# A nanobody against a cyanobacterial DUF4926 protein

The nanobody covered a patch of β-strands and neighbouring loops on a DUF4926 domain-containing protein from Cyanophyceae, a surface where valine, methionine and aromatic side chains lay among charged ones. All structures and outcomes here were computed, not measured, and real binding may differ.

Target sequence: MILDIVALTEDRQTTHFETREPITLYKGQVGTIVMVYDNNVFEVDFSDNDGTTYAMETISGDQLMVTLLIVEVFA

Starting nanobody: EVQLVESGGGLVQPGGSLRLSCAASGFTISDYPMSWVRQAPGKGLEWIGTIFGVGKTIYNPSLKSLVTISRDNSKNTLYLQMNSLRAEDTATYYCAAAKYFRRAYYGFDFDYWGQGTTVTVSS

In silico complex, binder last:
Amino acid sequence: MILDIVALTEDRQTTHFETREPITLYKGQVGTIVMVYDNNVFEVDFSDNDGTTYAMETISGDQLMVTLLIVEVFA
Amino acid sequence: EVQLVESGGGLVQPGGSLRLSCAASGFTISDYPMSWVRQAPGKGLEWIGTIFGVGKTIYNPSLKSLVTISRDNSKNTLYLQMNSLRAEDTATYYCAAAKYFRRAYYGFDFDYWGQGTTVTVSS
Repeated sequence: MILDIVALTEDRQTTHFETREPITLYKGQVGTIVMVYDNNVFEVDFSDNDGTTYAMETISGDQLMVTLLIVEVFA
Repeated sequence: EVQLVESGGGLVQPGGSLRLSCAASGFTISDYPMSWVRQAPGKGLEWIGTIFGVGKTIYNPSLKSLVTISRDNSKNTLYLQMNSLRAEDTATYYCAAAKYFRRAYYGFDFDYWGQGTTVTVSS
């Protein structure tokens, strides 16, 4: 399992995953790629420290910067 | 062509457990976000949870302690384990696939749906 840790390169307006209230994700905010789509598009999970998702976002790779790459996972 | 077929529904006693299956054909389930959704009689759709390509699962907070989603990629099959079942868990349970999760989640606008399997929780 490959888990890419990425950061936003720009601010992003969205809604909280559970409450649906408006929230802002700020430039530099960190998420984890959970799905790779076609055409350089990703699903990115923004979770609290306890693993609770507060935003799940479909984002172009042009708006992401790789901050930590985990290339190998021990079986 | 894409097909999703749920099975494993039936009558179960309160406090019981049940495992539902969703056999997929026409696509590889690890290539799409895969979701379970249910509809109680006379009620609207309720999202249960989703498993993503990397294996991450997310759940409806109100159901999180009662359900576990898993998959077997070698059988192209999605599973829903339900525990401590109550009368209010009586519903038709659907598996669903979406090309993009976020767009589908907000409107139940999944690209593919199964026919559903019915679970009845009754003493």

Numbering is sequential along each chain, with no antibody scheme applied. At the start, the binder's CDR2 lay across target Val34, Asp45 and Met56, while CDR1 met target Met35 and Tyr37. CDR3 reached both the strands and the target's Phe17 loop, which the framework also touched. Each swap was made in the current lead, the best binder so far.

## 1. Glutamine in place of Pro33

When glutamine in place of Pro33 was modelled, the complex was destabilized. This CDR1 proline had rested against target Met35 and Tyr37, where a compact nonpolar ring plausibly fitted better than a flexible amide. The variant could not be placed reliably, so its contacts were unknown. Proline stayed.

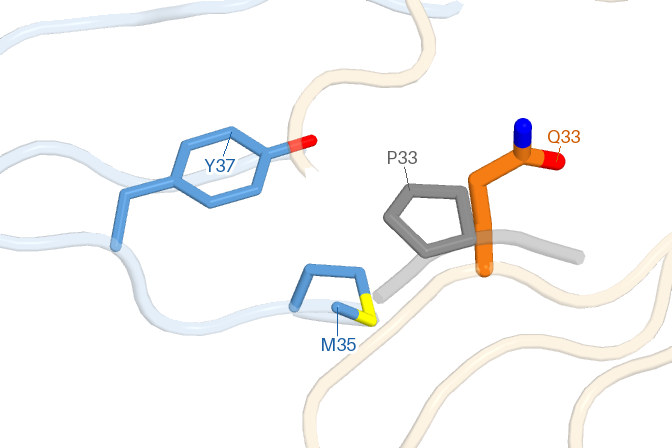
Glutamine in place of Pro33 near target Met35 and Tyr37, with the old side chain gray, the new one orange and target residues blue, as in all close-ups. Only one of the repeated predictions is pictured each time, with dashes for its possible hydrogen bonds; the discussion ignores those that don't recur across predictions.

## 2. Asparagine in place of Val54

Asparagine in place of Val54 amounted to a predicted upgrade to binding, and it entered the current lead. The CDR2 valine had touched target Met1, Leu3 and Val34 and made a backbone hydrogen bond with Val34. In this model, asparagine retained only the packing on Val34. The contacts did not explain the gain, though a polar group may have been more comfortable at the edge of the site.

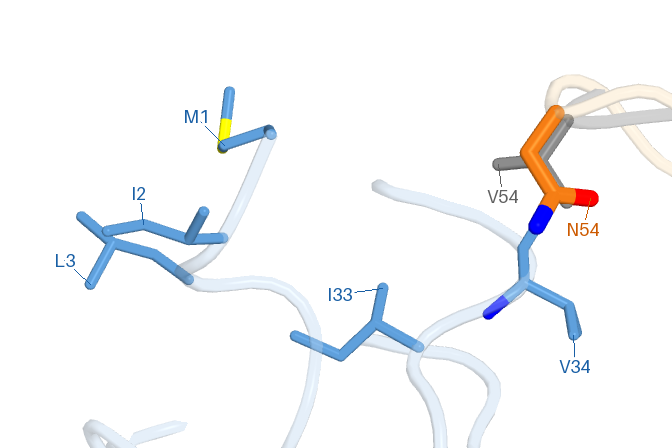
Asparagine in place of Val54, with target Met1, Leu3, Ile33 and Val34.

## 3. Alanine in place of Tyr100

Next came alanine in place of Tyr100, and predicted binding held. The CDR3 tyrosine had leaned on target Tyr37, Val41 and Thr58, whereas alanine only grazed Tyr37. Binder Phe52 meanwhile picked up target Met35 and Glu43, perhaps offsetting the lost ring. The current lead kept tyrosine.

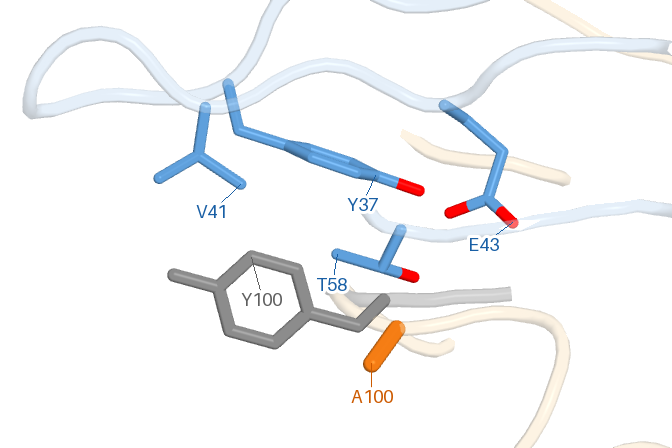
Alanine in place of Tyr100, with target Tyr37, Val41, Glu43 and Thr58.

## 4. Arginine in place of Tyr106

Set against the current lead, the variant with arginine in place of Tyr106 was indistinguishable in predicted binding. Both residues hydrogen-bonded from CDR3 to target Thr15. Tyrosine had also lain against target Arg20, and arginine put a like charge beside it at no evident net cost. The swap was not kept.

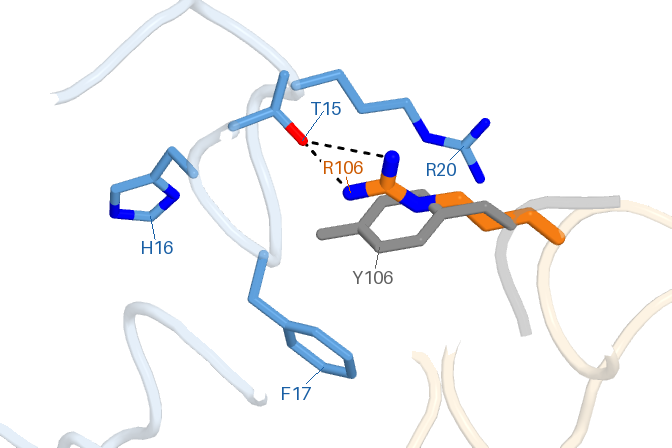
Arginine in place of Tyr106, with target Thr15, His16, Phe17 and Arg20.

## 5. Asparagine in place of Phe101

Asparagine in place of Phe101 was predicted to leave binding about the same. The CDR3 phenylalanine had contacted target Phe17 and Met56, with its backbone hydrogen-bonded to Tyr37, while asparagine found no lasting partner. Binder Tyr100 and Arg102 lost contacts too.

In possible compensation, binder Phe52 reached target Glu43 and binder Lys56 hydrogen-bonded to target Thr53. Phenylalanine remained.

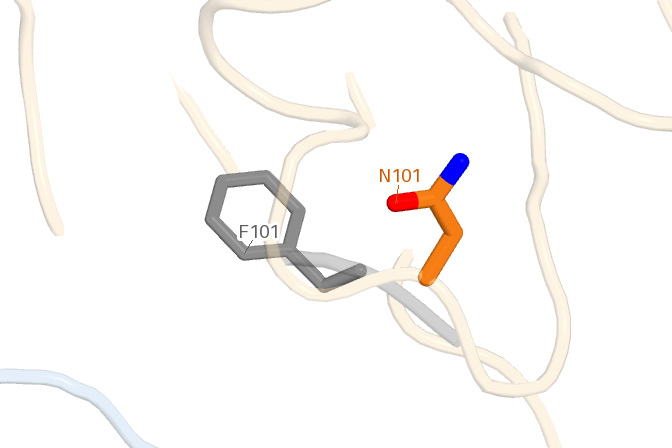
Asparagine in place of Phe101, with the old binder laid onto the new pose and no target residue near enough to draw.

## 6. Isoleucine in place of Phe52

With isoleucine in place of Phe52, the modelled complex was severely destabilized. The CDR2 ring had sat on target Val34 and Met56, and the variant had no trustworthy pose. Both side chains are hydrophobic, so the ring's reach or flat shape probably mattered. The swap was dropped.

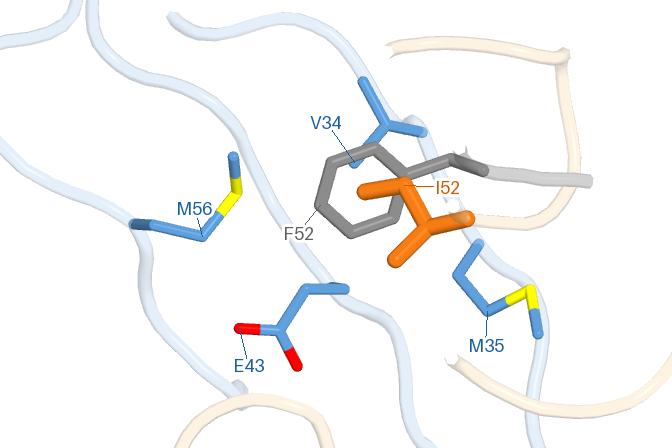
Isoleucine in place of Phe52, with target Val34, Met35, Glu43 and Met56.

## 7. Methionine in place of Tyr106

Methionine in place of Tyr106 was best read as neutral for predicted binding. It gave up the hydrogen bond to target Thr15 and the packing against Arg20, and formed nothing steady in return. Those contacts apparently contributed little, but with no gain, tyrosine stayed.

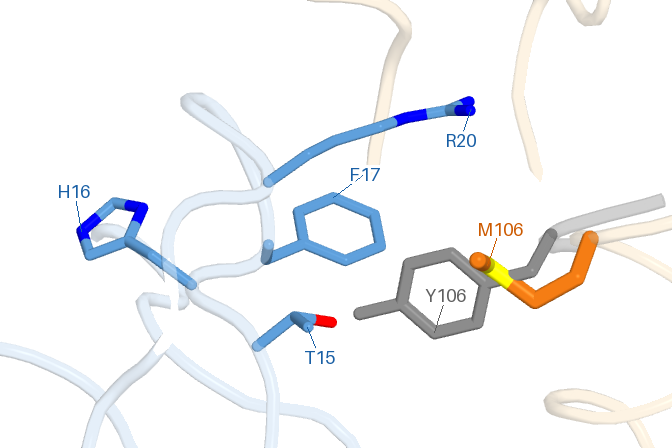
Methionine in place of Tyr106, with target Thr15, His16, Phe17 and Arg20.

## 8. Arginine in place of Tyr105

For arginine in place of Tyr105, the computed consequence was better binding, and this variant became the current lead. The CDR3 tyrosine had rested on target Phe17, whereas arginine merely brushed Phe17 and Arg20.

The benefit may have arisen elsewhere. Framework Lys64 gained a salt bridge to target Glu18, binder Lys56 a hydrogen bond to target Thr53, and binder Phe52 contact with target Glu43. Against that, binder Arg102 lost its hydrogen bond to target Thr14 and its packing against Glu57.

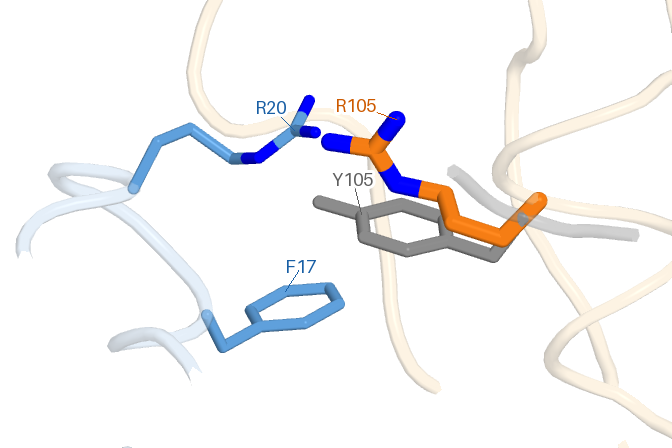
Arginine in place of Tyr105, with target Phe17 and Arg20.

## 9. Phenylalanine in place of Lys56

The variant with phenylalanine in place of Lys56 was inferior to the current lead in predicted binding. From CDR2, lysine had touched target Val34, salt-bridged to Asp45 and hydrogen-bonded to Thr53. The ring lay against target Val34, Asp45 and Met56 but made neither polar interaction. Covering a carboxylate while removing its partner was probably costly, and lysine stayed.

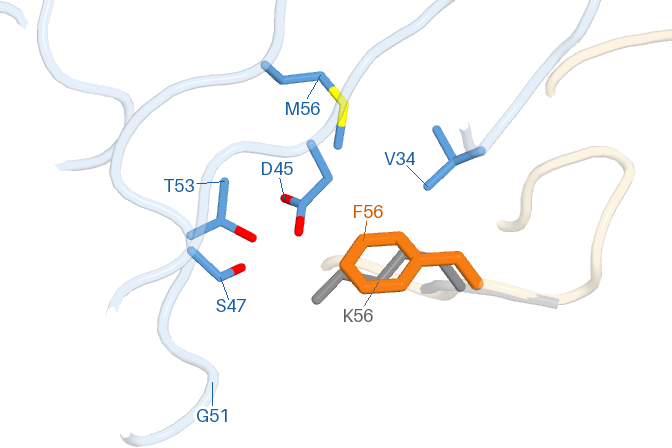
Phenylalanine in place of Lys56, with target Val34, Asp45, Thr53 and Met56.

## 10. Methionine in place of Lys99

Methionine in place of Lys99 was predicted to weaken binding. This CDR3 lysine had formed a salt bridge with target Asp38, while methionine, similar in length but uncharged, only skimmed target Tyr37. Losing the charge seemed the likeliest cause, and the swap was discarded.

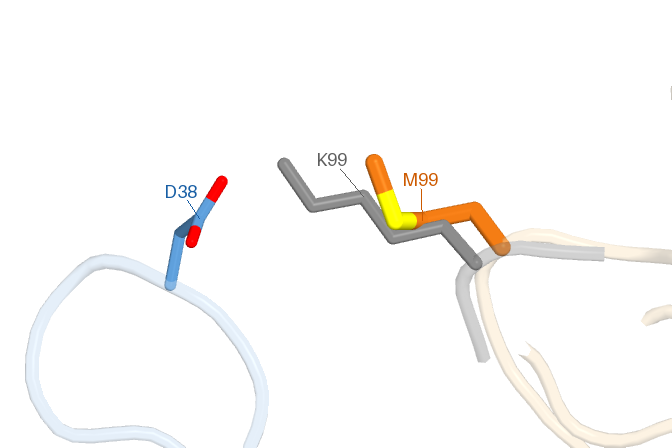
Methionine in place of Lys99, with target Asp38.

## 11. Isoleucine in place of Asn54

When isoleucine in place of Asn54 was modelled, the complex was greatly destabilized. Both residues touched target Val34 and made the backbone hydrogen bond to it, and isoleucine added target Leu3, so the contacts offered no explanation. Since valine had also trailed asparagine, the position seemed to disfavor β-branched hydrophobic residues, perhaps because of the loop's backbone shape. Asparagine was retained.

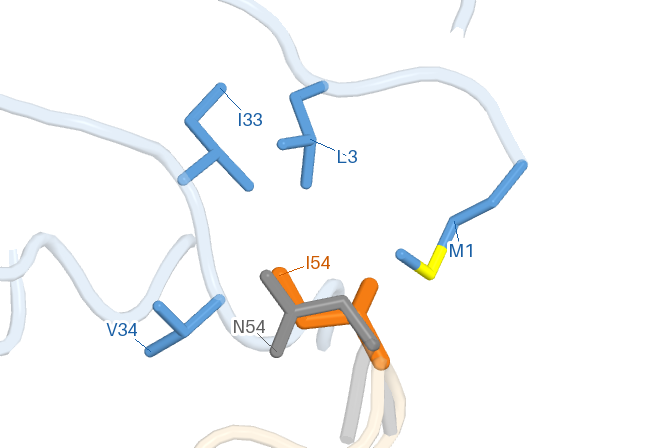
Isoleucine in place of Asn54, with target Met1, Leu3, Ile33 and Val34.

## 12. Arginine in place of Phe101

Arginine in place of Phe101 counted as a large downgrade to predicted binding. It kept the backbone hydrogen bond to target Tyr37 and the packing on Met56, turned a contact with Glu43 into a salt bridge, and hydrogen-bonded to the Met56 backbone. However, target Phe17 lost both the ring and framework Trp47.

Asparagine had been tolerated here, so the missing ring alone was an unlikely cause. A long, charged side chain may have disturbed the surrounding fit. Phenylalanine stayed.

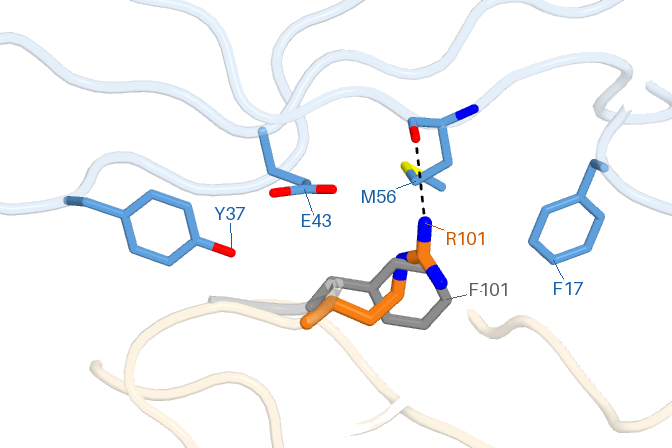
Arginine in place of Phe101, with target Phe17, Tyr37, Glu43 and Met56.

## 13. Serine in place of Arg102

This trial concerned serine in place of Arg102, and predicted binding worsened. The CDR3 arginine had paired with target Glu57, despite lying near target Arg12. Serine hydrogen-bonded to target Glu43 and the Met56 backbone, which apparently did not make up for the lost charge or reach. Arginine was kept.

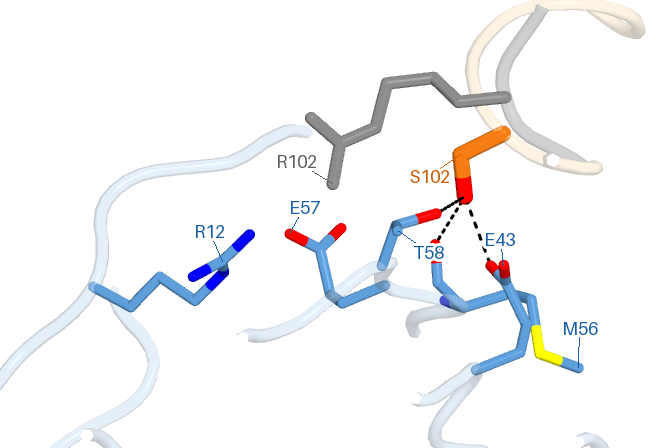
Serine in place of Arg102, with target Arg12, Glu43, Met56 and Glu57.

## 14. Leucine in place of Phe52

Compared with the current lead, the variant with leucine in place of Phe52 was far inferior in modelled binding. Phenylalanine had spanned target Val34, Glu43 and Met56, but leucine reached only Val34. A smaller aliphatic group seemed unable to bridge these strands, and the ring stayed.

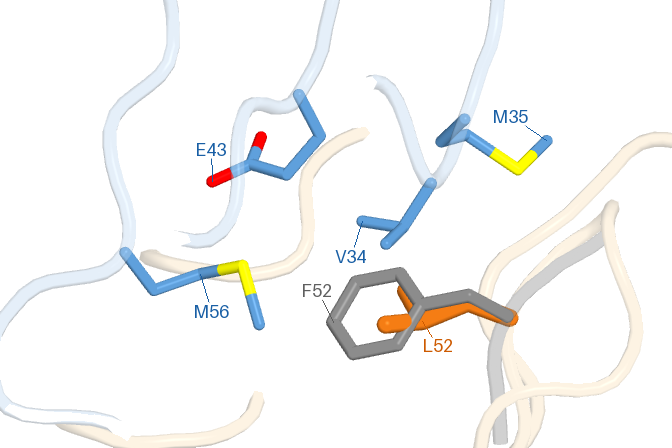
Leucine in place of Phe52, with target Val34, Met35, Glu43 and Met56.

## 15. Valine in place of Ile58

Valine in place of Ile58 was predicted to strengthen binding and was carried forward. One carbon smaller, this CDR2 side chain still met target Phe17 but no longer Met56, and binder Phe52 lost touch with target Glu43. Those losses did not account for the improvement, although the trim may have eased crowding.

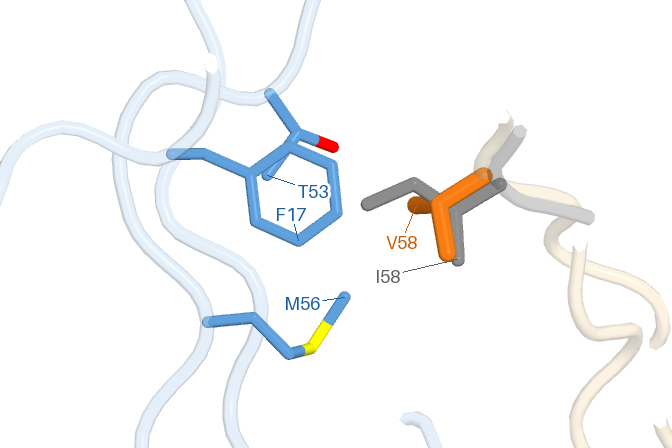
Valine in place of Ile58, with target Phe17, Thr53 and Met56.

## 16. Arginine in place of Tyr100

Modelling arginine in place of Tyr100 left the complex essentially unaffected. Arginine lay against target Tyr37, as tyrosine had, and added Val41, while binder Lys99 lost its salt bridge to target Asp38. Together with the alanine result, this suggested a permissive position. The current lead was unchanged.

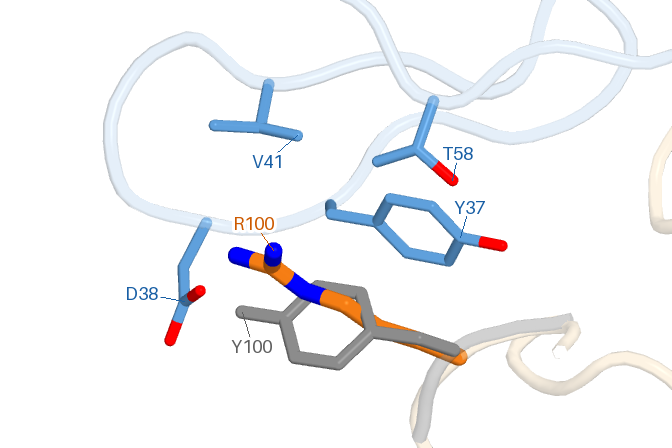
Arginine in place of Tyr100, with target Tyr37, Asp38, Val41 and Thr58.

## 17. Aspartate in place of Phe52

Aspartate in place of Phe52 was a steep downgrade to predicted binding, and the variant could not be positioned with confidence. In the earlier pose, a short carboxylate would have replaced the ring over target Val34 and Met56, close to acidic Glu43. That presumably suited neither the nonpolar surface nor the nearby charge, and the swap was rejected.

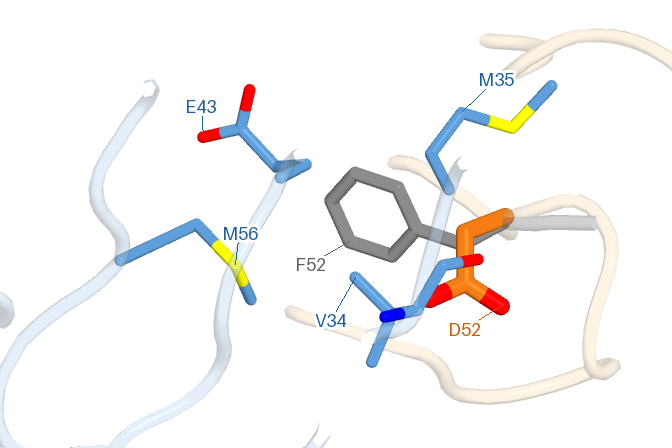
Aspartate in place of Phe52, laid onto the earlier design's pose, with target Val34, Met35, Glu43 and Met56.

## 18. Glycine in place of Ala104

With glycine in place of Ala104, computed binding improved, and the swap was kept. Neither residue made steady contact with the target. Binder Lys99 and Arg102 lost their salt bridges to target Asp38 and Glu57, and binder Arg103 approached the like charge of target Arg20. None of this explained the gain, though glycine may have let CDR3 adopt a more favorable shape.

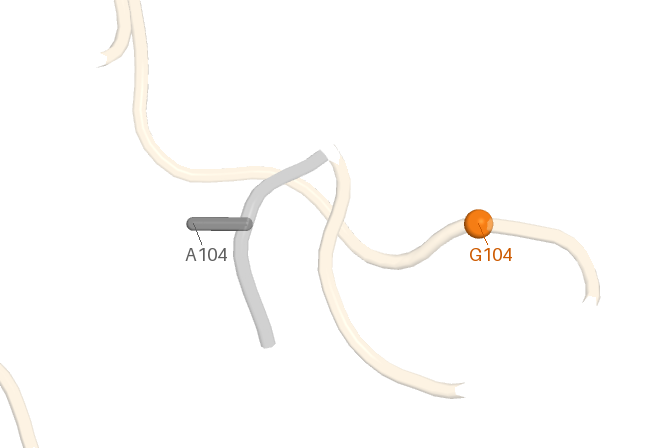
Glycine in place of Ala104, with the old binder laid onto the new pose and no target residue near enough to draw.

## The final design and what the target wants

The best design carried Asn54, Val58, Gly104 and Arg105. It was predicted to bind far better than the starting nanobody, with a confidently modelled interface.

Final nanobody: EVQLVESGGGLVQPGGSLRLSCAASGFTISDYPMSWVRQAPGKGLEWIGTIFGNGKTVYNPSLKSLVTISRDNSKNTLYLQMNSLRAEDTATYYCAAAKYFRRGRYGFDFDYWGQGTTVTVSS

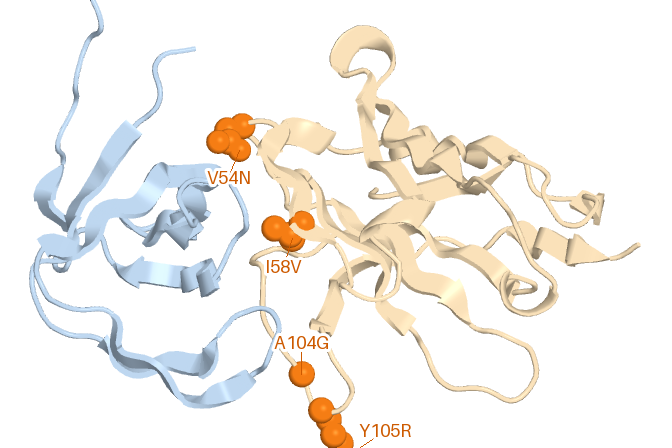
The whole final complex, with the target pale blue, the binder pale orange and side chains that differ from the start as orange spheres.

The predictions favored an interface built around CDR2. Binder Phe52 lay across target Val34, Met35, Glu43 and Met56, the backbones of binder Gly53 and Asn54 hydrogen-bonded to target Val34, and binder Lys56 paired with target Asp45. Around this core, binder Trp47, Val58, Phe101 and Phe108 gathered at target Phe17, binder Pro33 covered target Met35 and Tyr37, and binder Lys64 met target Glu18.

On the binder, the models preferred an aromatic ring at 52, proline at 33, polar asparagine at 54, a positive charge at 56 and the smaller valine at 58. In CDR3 they favored Gly104 and Arg105, probably indirectly, and Lys99 and Arg102, although the final model lacked their salt bridges. Positions 100 and 106 tolerated the swaps tried. The predictions argued most strongly against aliphatic or acidic residues at 52, isoleucine at 54 and arginine at 101.